# Reading the interface of a minibinder against HPr

The starting design is a helical minibinder of 79 residues that rests three of its helices against the bacterial phosphocarrier protein HPr. All structures and outcomes described here are computed predictions, and none comes from an experiment.

Target sequence: MGYEPGMKFGEKRAPVSAQREVRITNKLGLHARPAAQFVKRANSFRSEIWIVKEGKRYSVASLIDVLRANLDCGATATLEAHGVDAEEALEQLEKLLAEFHEEDDV

Starting design: SNYEEFQKRLLIKILREIAKVLGEKDPESGEKLKRVVEEKGEEMSLEDLEELFTEVVDKNISLRKEVREIMDKVVEEAQ

Folding the sequences together gives this model.
């Protein structure tokens, strides 16, 4: 597959795969409210996105799946994305995770 | 969509189970949740059900472990 230089405005981009390791640092972890925010943000991207933890994959399109990933404080996981906006999606989701101040903000 | 309907069914089942567990600690709150889910659950959008679930879980942090067990059970039974 060759690189396609000279992309024009409005031209399709090729899908890419990306991944980022993330660590949960807020005290209550990715519990219901921040998980719902995470899912809503993830669904705004065109890429398929997954949380990978301990050999299991969880869809970020599903609030129930995200909660079942059990991302408590101190947990690490990999975010995997595939799509035309995969790198932007992971960058924005990592930023969102860093902005959470869950139980400390209540 | 098939995805949306599946997620709604999961959430309704999960909320029913949460109502039972909540009712053991606070019968009034448990009965109220059960009634909302039974009377309005089928007509609520997925977003509305997710908001209800979020509110219930956030108000009942002490039930975090029970809620996780319920979610696992309901999802496993659906597979």
């Amino acid at each position: 597959m060759g690189y396609e230089p000279g992309m024009k405005f409005g031209e399709k981009r090729a899908p890419v795969s990306a991944q980022r390791e993330v660590r949960i640092t807020n005290k209550l972890g990715l519990h219901a409210r921040p998980a719902a925010q995470f899912v809503k943000r993830a669904n705004s991207f065109r890429s398929e996105i997954w949380i990978v933890k301990e050999g299991k994959r969880y869809s970020v399109a599903s609030l129930i799946d995200v909660l079942r990933a059990n991302l408590d404080c101190g947990a690490t996981a990999t975010l995997e994305a595939h799509g035309v906006d995969a790198e932007e999606a992971l960058e924005q989701l990592e930023k969102l995770l860093a902005e959470f101040h869950e139980e400390d903000d209540v | 969509s098939n995805y949306e309907e599946f997620q709604k069914r999961l959430l309704i089942k999960i909320l029913r189970e949460i109502a039972k567990v909540l009712g053991e600690k606070d019968p009034e709150s448990g009965e109220k949740l059960k009634r909302v889910v039974e009377e309005k659950g089928e007509e609520m959008s997925l977003e509305d059900l997710e908001e209800l679930f979020t509110e219930v879980v956030d108000k009942n942090i002490s039930l975090r472990k029970e809620v996780r067990e319920i979610m696992d059970k309901v999802v496993e039974e659906a597979q």

On binder helix 1, Tyr3 hydrogen-bonds to the backbone of target Ala61 and Gln7 to target Ser62, while Leu11 and Ile14 lie against target Ile64. On helix 3, Glu50 and Phe53 meet target Leu63, Phe53 also reaches target Leu67, and Thr54 and Val57 sit by target Ala32. Helix 4 sets Met71 and Val75 against target Arg68. Salt bridges join binder Arg64 to target Asp72, and binder Asp72 to target Arg68.

Each step alters the working design, meaning the best binder so far.

## Step 1: Glu76→Ser

What follows when a helix 4 glutamate becomes a small, neutral serine?

Result: Glu76→Ser scores about level with the working design, which stays as it is. Neither residue keeps a steady contact with HPr, so this charge appears to matter little.

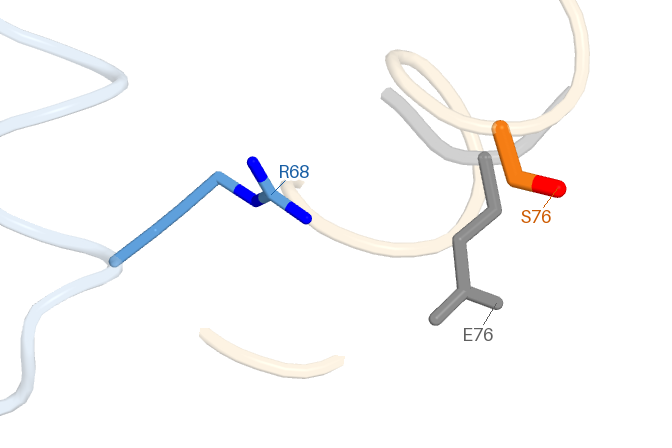
Glu76→Ser near target Arg68, with the old side chain in gray, the new one in orange and the target residue in blue. The close-ups each come from a single predicted structure, whose polar contacts are dashed; a bond that most other predictions lack is treated as absent in the text.

## Step 2: Asp58→Leu

How does leucine fare in place of an aspartate on helix 3?

Result: Asp58→Leu scores far below the working design and is dropped. The aspartate lightly brushes target His31, Ala32 and Arg33, whereas leucine contacts Val106 at the end of the target chain. Removing a negative charge near Arg33 is a plausible cause.

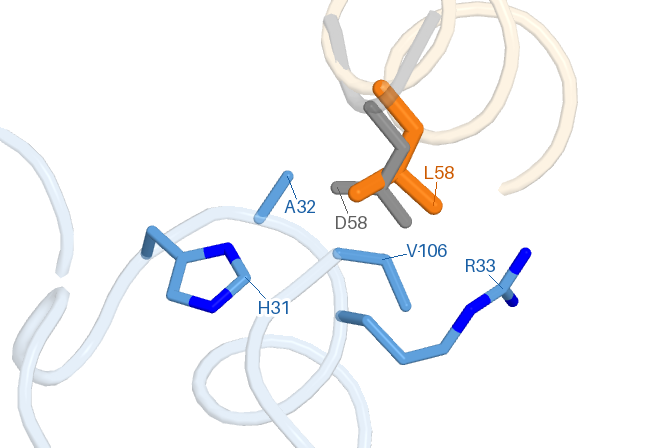
Asp58→Leu with target His31, Ala32, Arg33 and Val106.

## Step 3: Gln7→Tyr

What does an aromatic side chain with a hydroxyl do at this helix 1 position?

Result: Gln7→Tyr comes out behind in the prediction and is not kept. Tyrosine gives up the hydrogen bond to target Ser62, lies against Ser62 and Ile64, and bonds to the target backbone at Leu63 and Ile64. Binder Asp58 also gains contact with target Arg33. The added contacts bring no net benefit, perhaps because the ring is too bulky here.

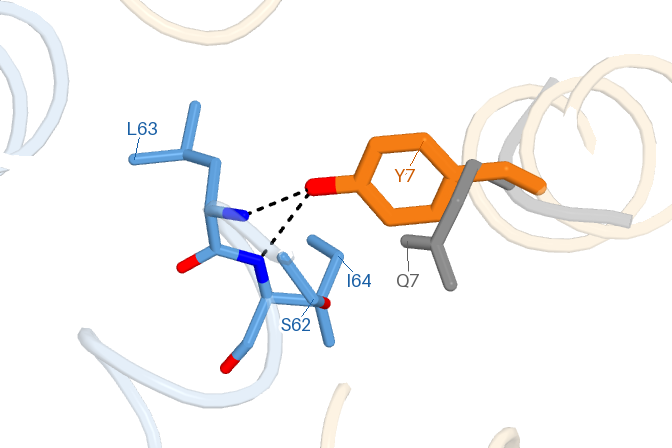
Gln7→Tyr beside target Ser62, Leu63 and Ile64.

## Step 4: Thr54→Val

Does it matter if a hydroxyl on helix 3 becomes a methyl group?

Result: Thr54→Val is predicted to be advantageous and enters the working design. Both residues rest against target Ala32 and Arg33, and they have nearly the same shape. Valine probably offers a better match to the alanine methyl and the hydrocarbon stretch of the arginine.

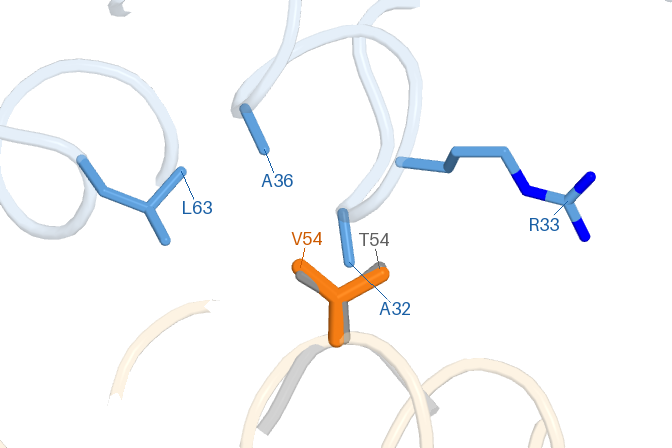
Thr54→Val with target Ala32, Arg33, Ala36 and Leu63.

## Step 5: Gln7→Ile

What happens with a branched hydrocarbon at position 7?

Result: With Gln7→Ile the modelled interaction gets much weaker, so glutamine stays. The hydrogen bond to target Ser62 disappears and isoleucine only grazes target Ile64, although binder Leu10 now meets that residue. The likely cost is leaving a polar spot on HPr without a polar partner.

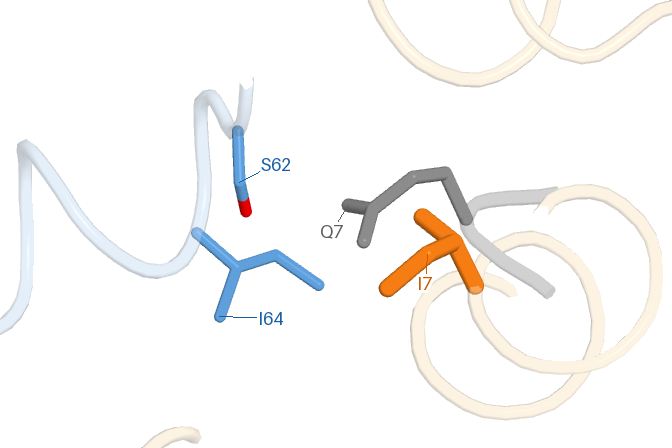
Gln7→Ile next to target Ser62 and Ile64.

## Step 6: Arg64→Asn

How does the design respond when a helix 4 arginine becomes a short amide?

Result: Arg64→Asn is predicted to be tolerated, with no gain, and arginine remains. Despite its salt bridge in the starting model, the arginine at this stage only skims target Leu28. Asparagine makes no lasting contact, so little seems to be lost.

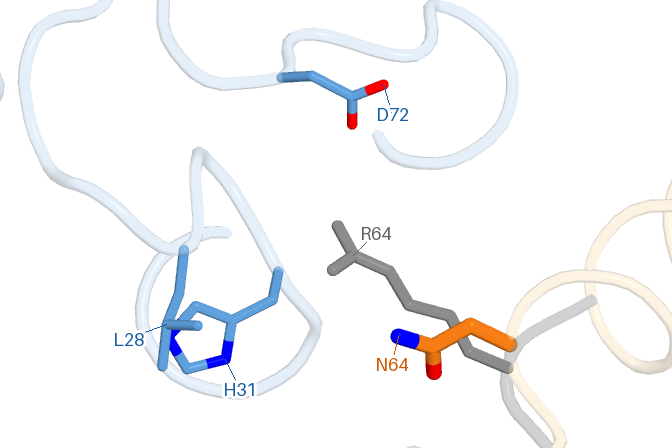
Arg64→Asn with target Leu28, His31 and Asp72.

## Step 7: Gln7→Asn

What if position 7 keeps its amide but is one carbon shorter?

Result: Gln7→Asn leaves the prediction about the same and is not adopted. Asparagine makes only faint contact with target Ser62, where glutamine forms a hydrogen bond. This suggests that polar character matters more than that particular bond.

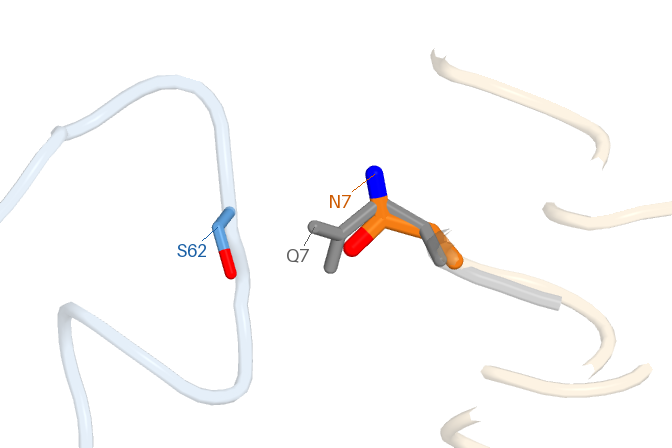
Gln7→Asn beside target Ser62.

## Step 8: Ile61→Leu

Does moving a side-chain branch in a binder loop have an effect?

Result: Ile61→Leu comes out roughly even, and the working design is unchanged. Neither residue engages HPr consistently, which fits the indifference to so similar a replacement.

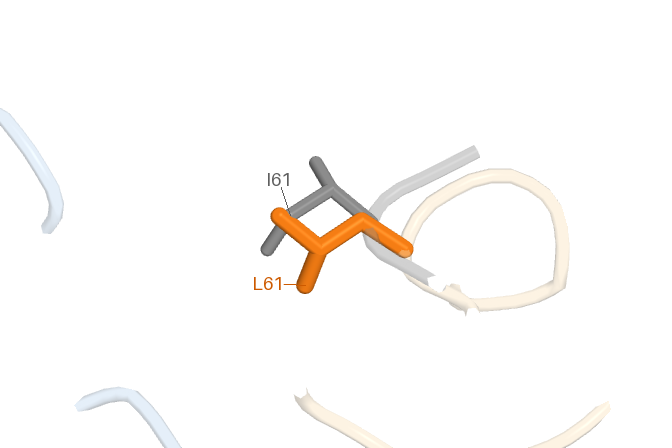
Ile61→Leu, with no target residue close enough to be drawn.

## Step 9: Met71→Ile

What comes of exchanging a flexible methionine on helix 4 for isoleucine?

Result: Met71→Ile scores above the working design and is carried forward alongside Val54. Methionine touches target Ile64, Leu67 and Arg68. Isoleucine keeps Leu67 and Arg68, while binder Leu10 settles against target Ile64. The shorter, stiffer side chain may let the neighbouring helices fit this hydrophobic patch more neatly.

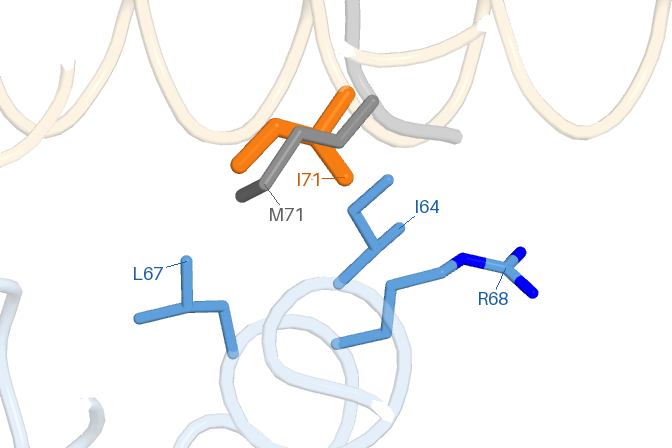
Met71→Ile with target Ile64, Leu67 and Arg68.

## Step 10: Gln7→Phe

How does a ring with no hydroxyl fare at position 7?

Result: Gln7→Phe is predicted to be strongly damaging and is discarded. Phenylalanine lies against target Ser62 and Ile64 but cannot replace glutamine's hydrogen bond. As with isoleucine, a wholly nonpolar group seems to suit this spot poorly, and tyrosine's hydroxyl may explain its milder loss.

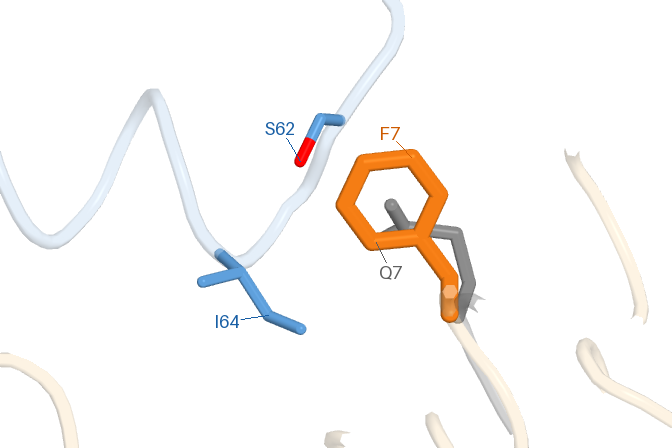
Gln7→Phe next to target Ser62 and Ile64.

## Step 11: Gln7→Glu

What if position 7 keeps its shape and takes a negative charge?

Result: Gln7→Glu scores on a par with the working design, so glutamine is retained. Glutamate preserves the hydrogen bond to target Ser62, and it both touches target Ile64 and bonds to its backbone. The cost of partly burying a charge may offset those additions.

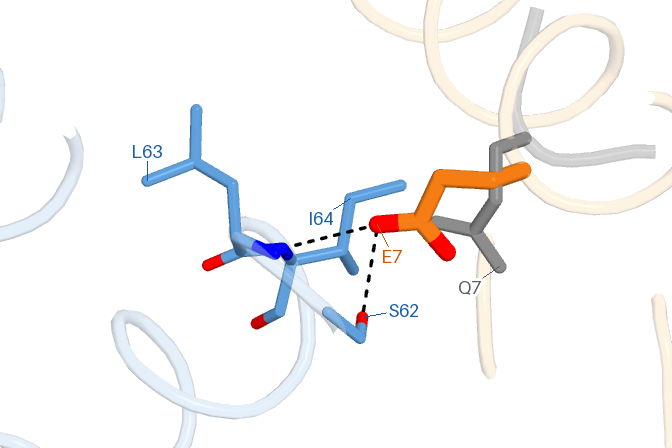
Gln7→Glu with target Ser62, Leu63 and Ile64.

## Step 12: Leu10→Phe

What does a larger hydrophobic residue do at position 10 on helix 1?

Result: Leu10→Phe weakens the modelled interaction and is set aside. Both side chains lean on target Ile64, so the contacts do not explain the difference. A flat ring may simply fit less well.

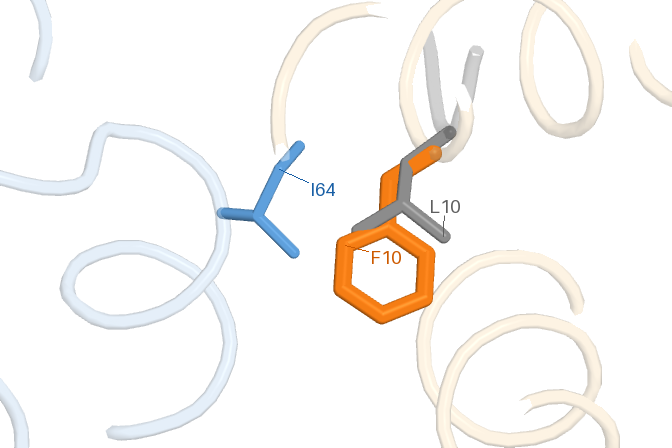
Leu10→Phe beside target Ile64.

## Step 13: Arg68→Ser

What happens when the binder's own Arg68, on helix 4, becomes serine?

Result: Arg68→Ser scores below the working design, and arginine stays. The arginine lies along target Asn70 and hydrogen-bonds to it, while serine hardly reaches it. Length, as well as polarity, appears necessary to engage this target loop.

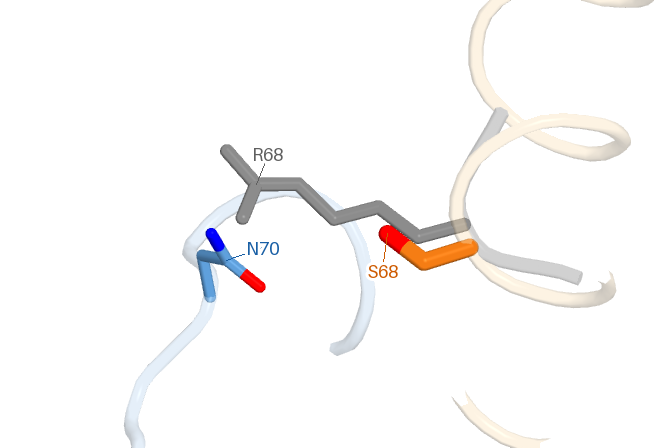
Binder Arg68→Ser near target Asn70.

## Step 14: Phe53→Asp

How does a small acid compare with the aromatic ring on helix 3?

Result: Phe53→Asp comes out far behind in the prediction and is rejected. Phenylalanine rests against target Leu67, whereas aspartate only grazes Leu63 and Leu67. Binder Ile61 gains contact with target His31, but the salt bridge that binder Asp58 now makes with target Arg33 is lost. A charge probably makes a poor cover for these leucines and may shift the helix.

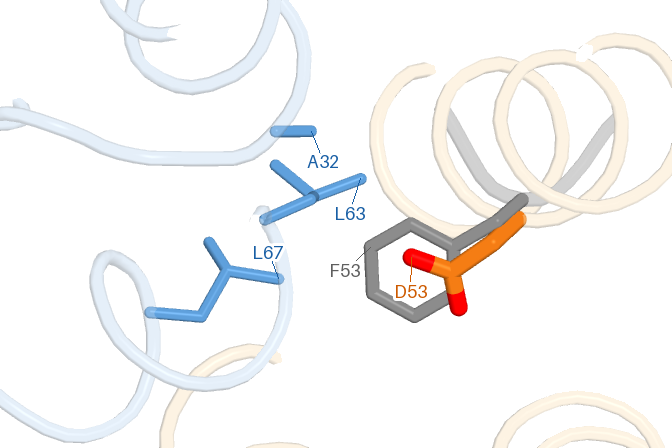
Phe53→Asp with target Ala32, Leu63 and Leu67.

## Step 15: Val54→Leu

What follows if position 54 stays hydrophobic but grows?

Result: Val54→Leu is predicted to be damaging, so valine remains. Leucine keeps the contacts with target Ala32 and Arg33 and extends to Ala36. The loss despite that extra reach suggests a space better suited to a compact residue.

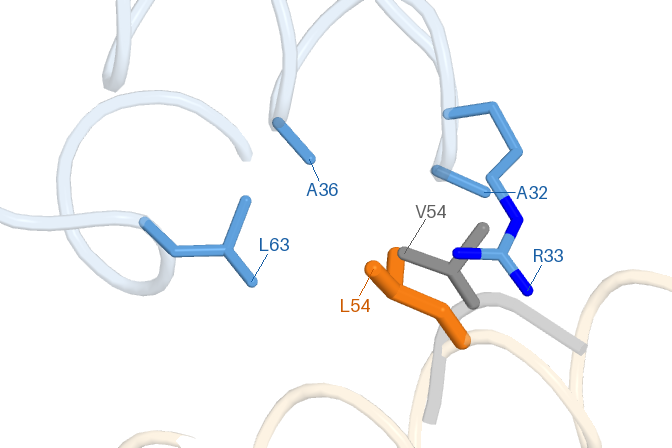
Val54→Leu with target Ala32, Arg33, Ala36 and Leu63.

## Step 16: Val57→Trp

How does tryptophan fare one turn farther along helix 3?

Result: Val57→Trp falls behind in the prediction and is not carried forward. Valine meets target Ala32, and tryptophan adds target Leu67, whose backbone also gains a hydrogen bond from binder Arg68. These gains do not account for the outcome, though crowding by the large ring might.

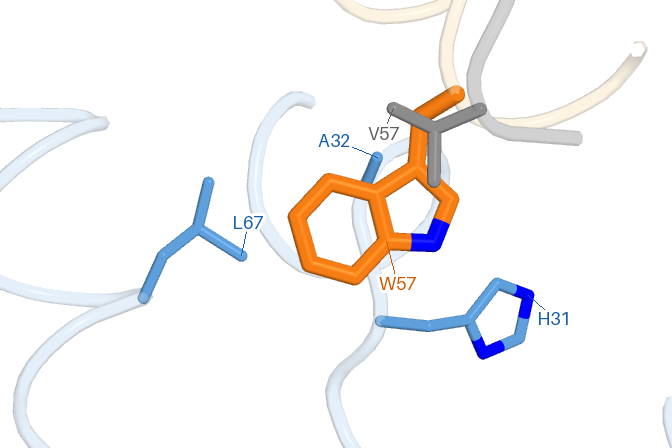
Val57→Trp near target His31, Ala32 and Leu67.

## Step 17: Val54→Asp

What does a negative charge do at position 54, close to target Arg33?

Result: Val54→Asp scores far below the working design and is dropped. Valine sits against target Ala32 and Arg33, but with aspartate the binder cannot be placed reliably, so no new contacts can be described. Burying a carboxylate here likely costs more than the nearby arginine can repay.

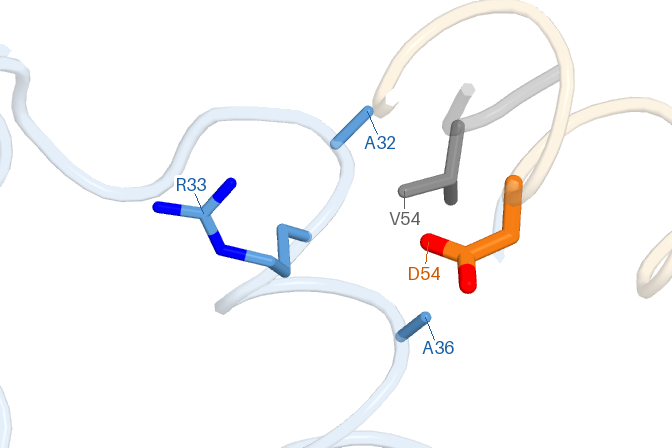
Val54→Asp with target Ala32, Arg33 and Ala36.

## The final design

The best design overall carries Thr54→Val + Met71→Ile. It scores far above the starting design, and its interface is predicted with confidence.

Final sequence: SNYEEFQKRLLIKILREIAKVLGEKDPESGEKLKRVVEEKGEEMSLEDLEELFVEVVDKNISLRKEVREIIDKVVEEAQ

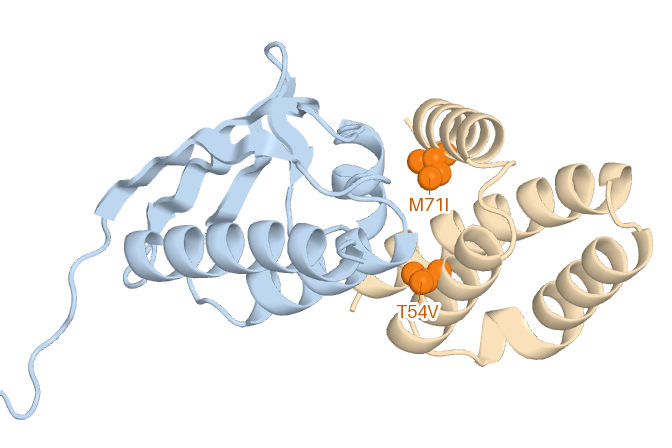
The whole final complex, with HPr in pale blue, the binder in pale orange and the side chains from Thr54→Val + Met71→Ile as orange spheres.

## What HPr wants from a binder

The predictions favor closely fitted hydrophobic side chains at the centre of the interface. Binder Val54 and Val57 cover target Ala32, while binder Phe53 and Ile71 meet target Leu67. Binder Leu10, Leu11 and Ile14 gather around target Ile64. Both gains come from compact, branched, nonpolar residues, at positions 54 and 71.

Around that centre, the predictions favor a modestly sized polar residue at position 7 facing target Ser62, aspartate at 58 near target Arg33, and arginine at 68 reaching target Asn70. The final model also has salt bridges from binder Glu47, Glu51 and Asp72 to target Lys40, Arg33 and Arg68 respectively, though no step tests them. Binder positions 61, 64 and 76 tolerate the replacements tried.

The changes to avoid, by these predictions, are aspartate at 53 or 54, nonpolar or aromatic residues at 7, leucine at 58, serine at 68, and extra bulk at 10, 54 or 57, even when the larger side chain touches more of HPr.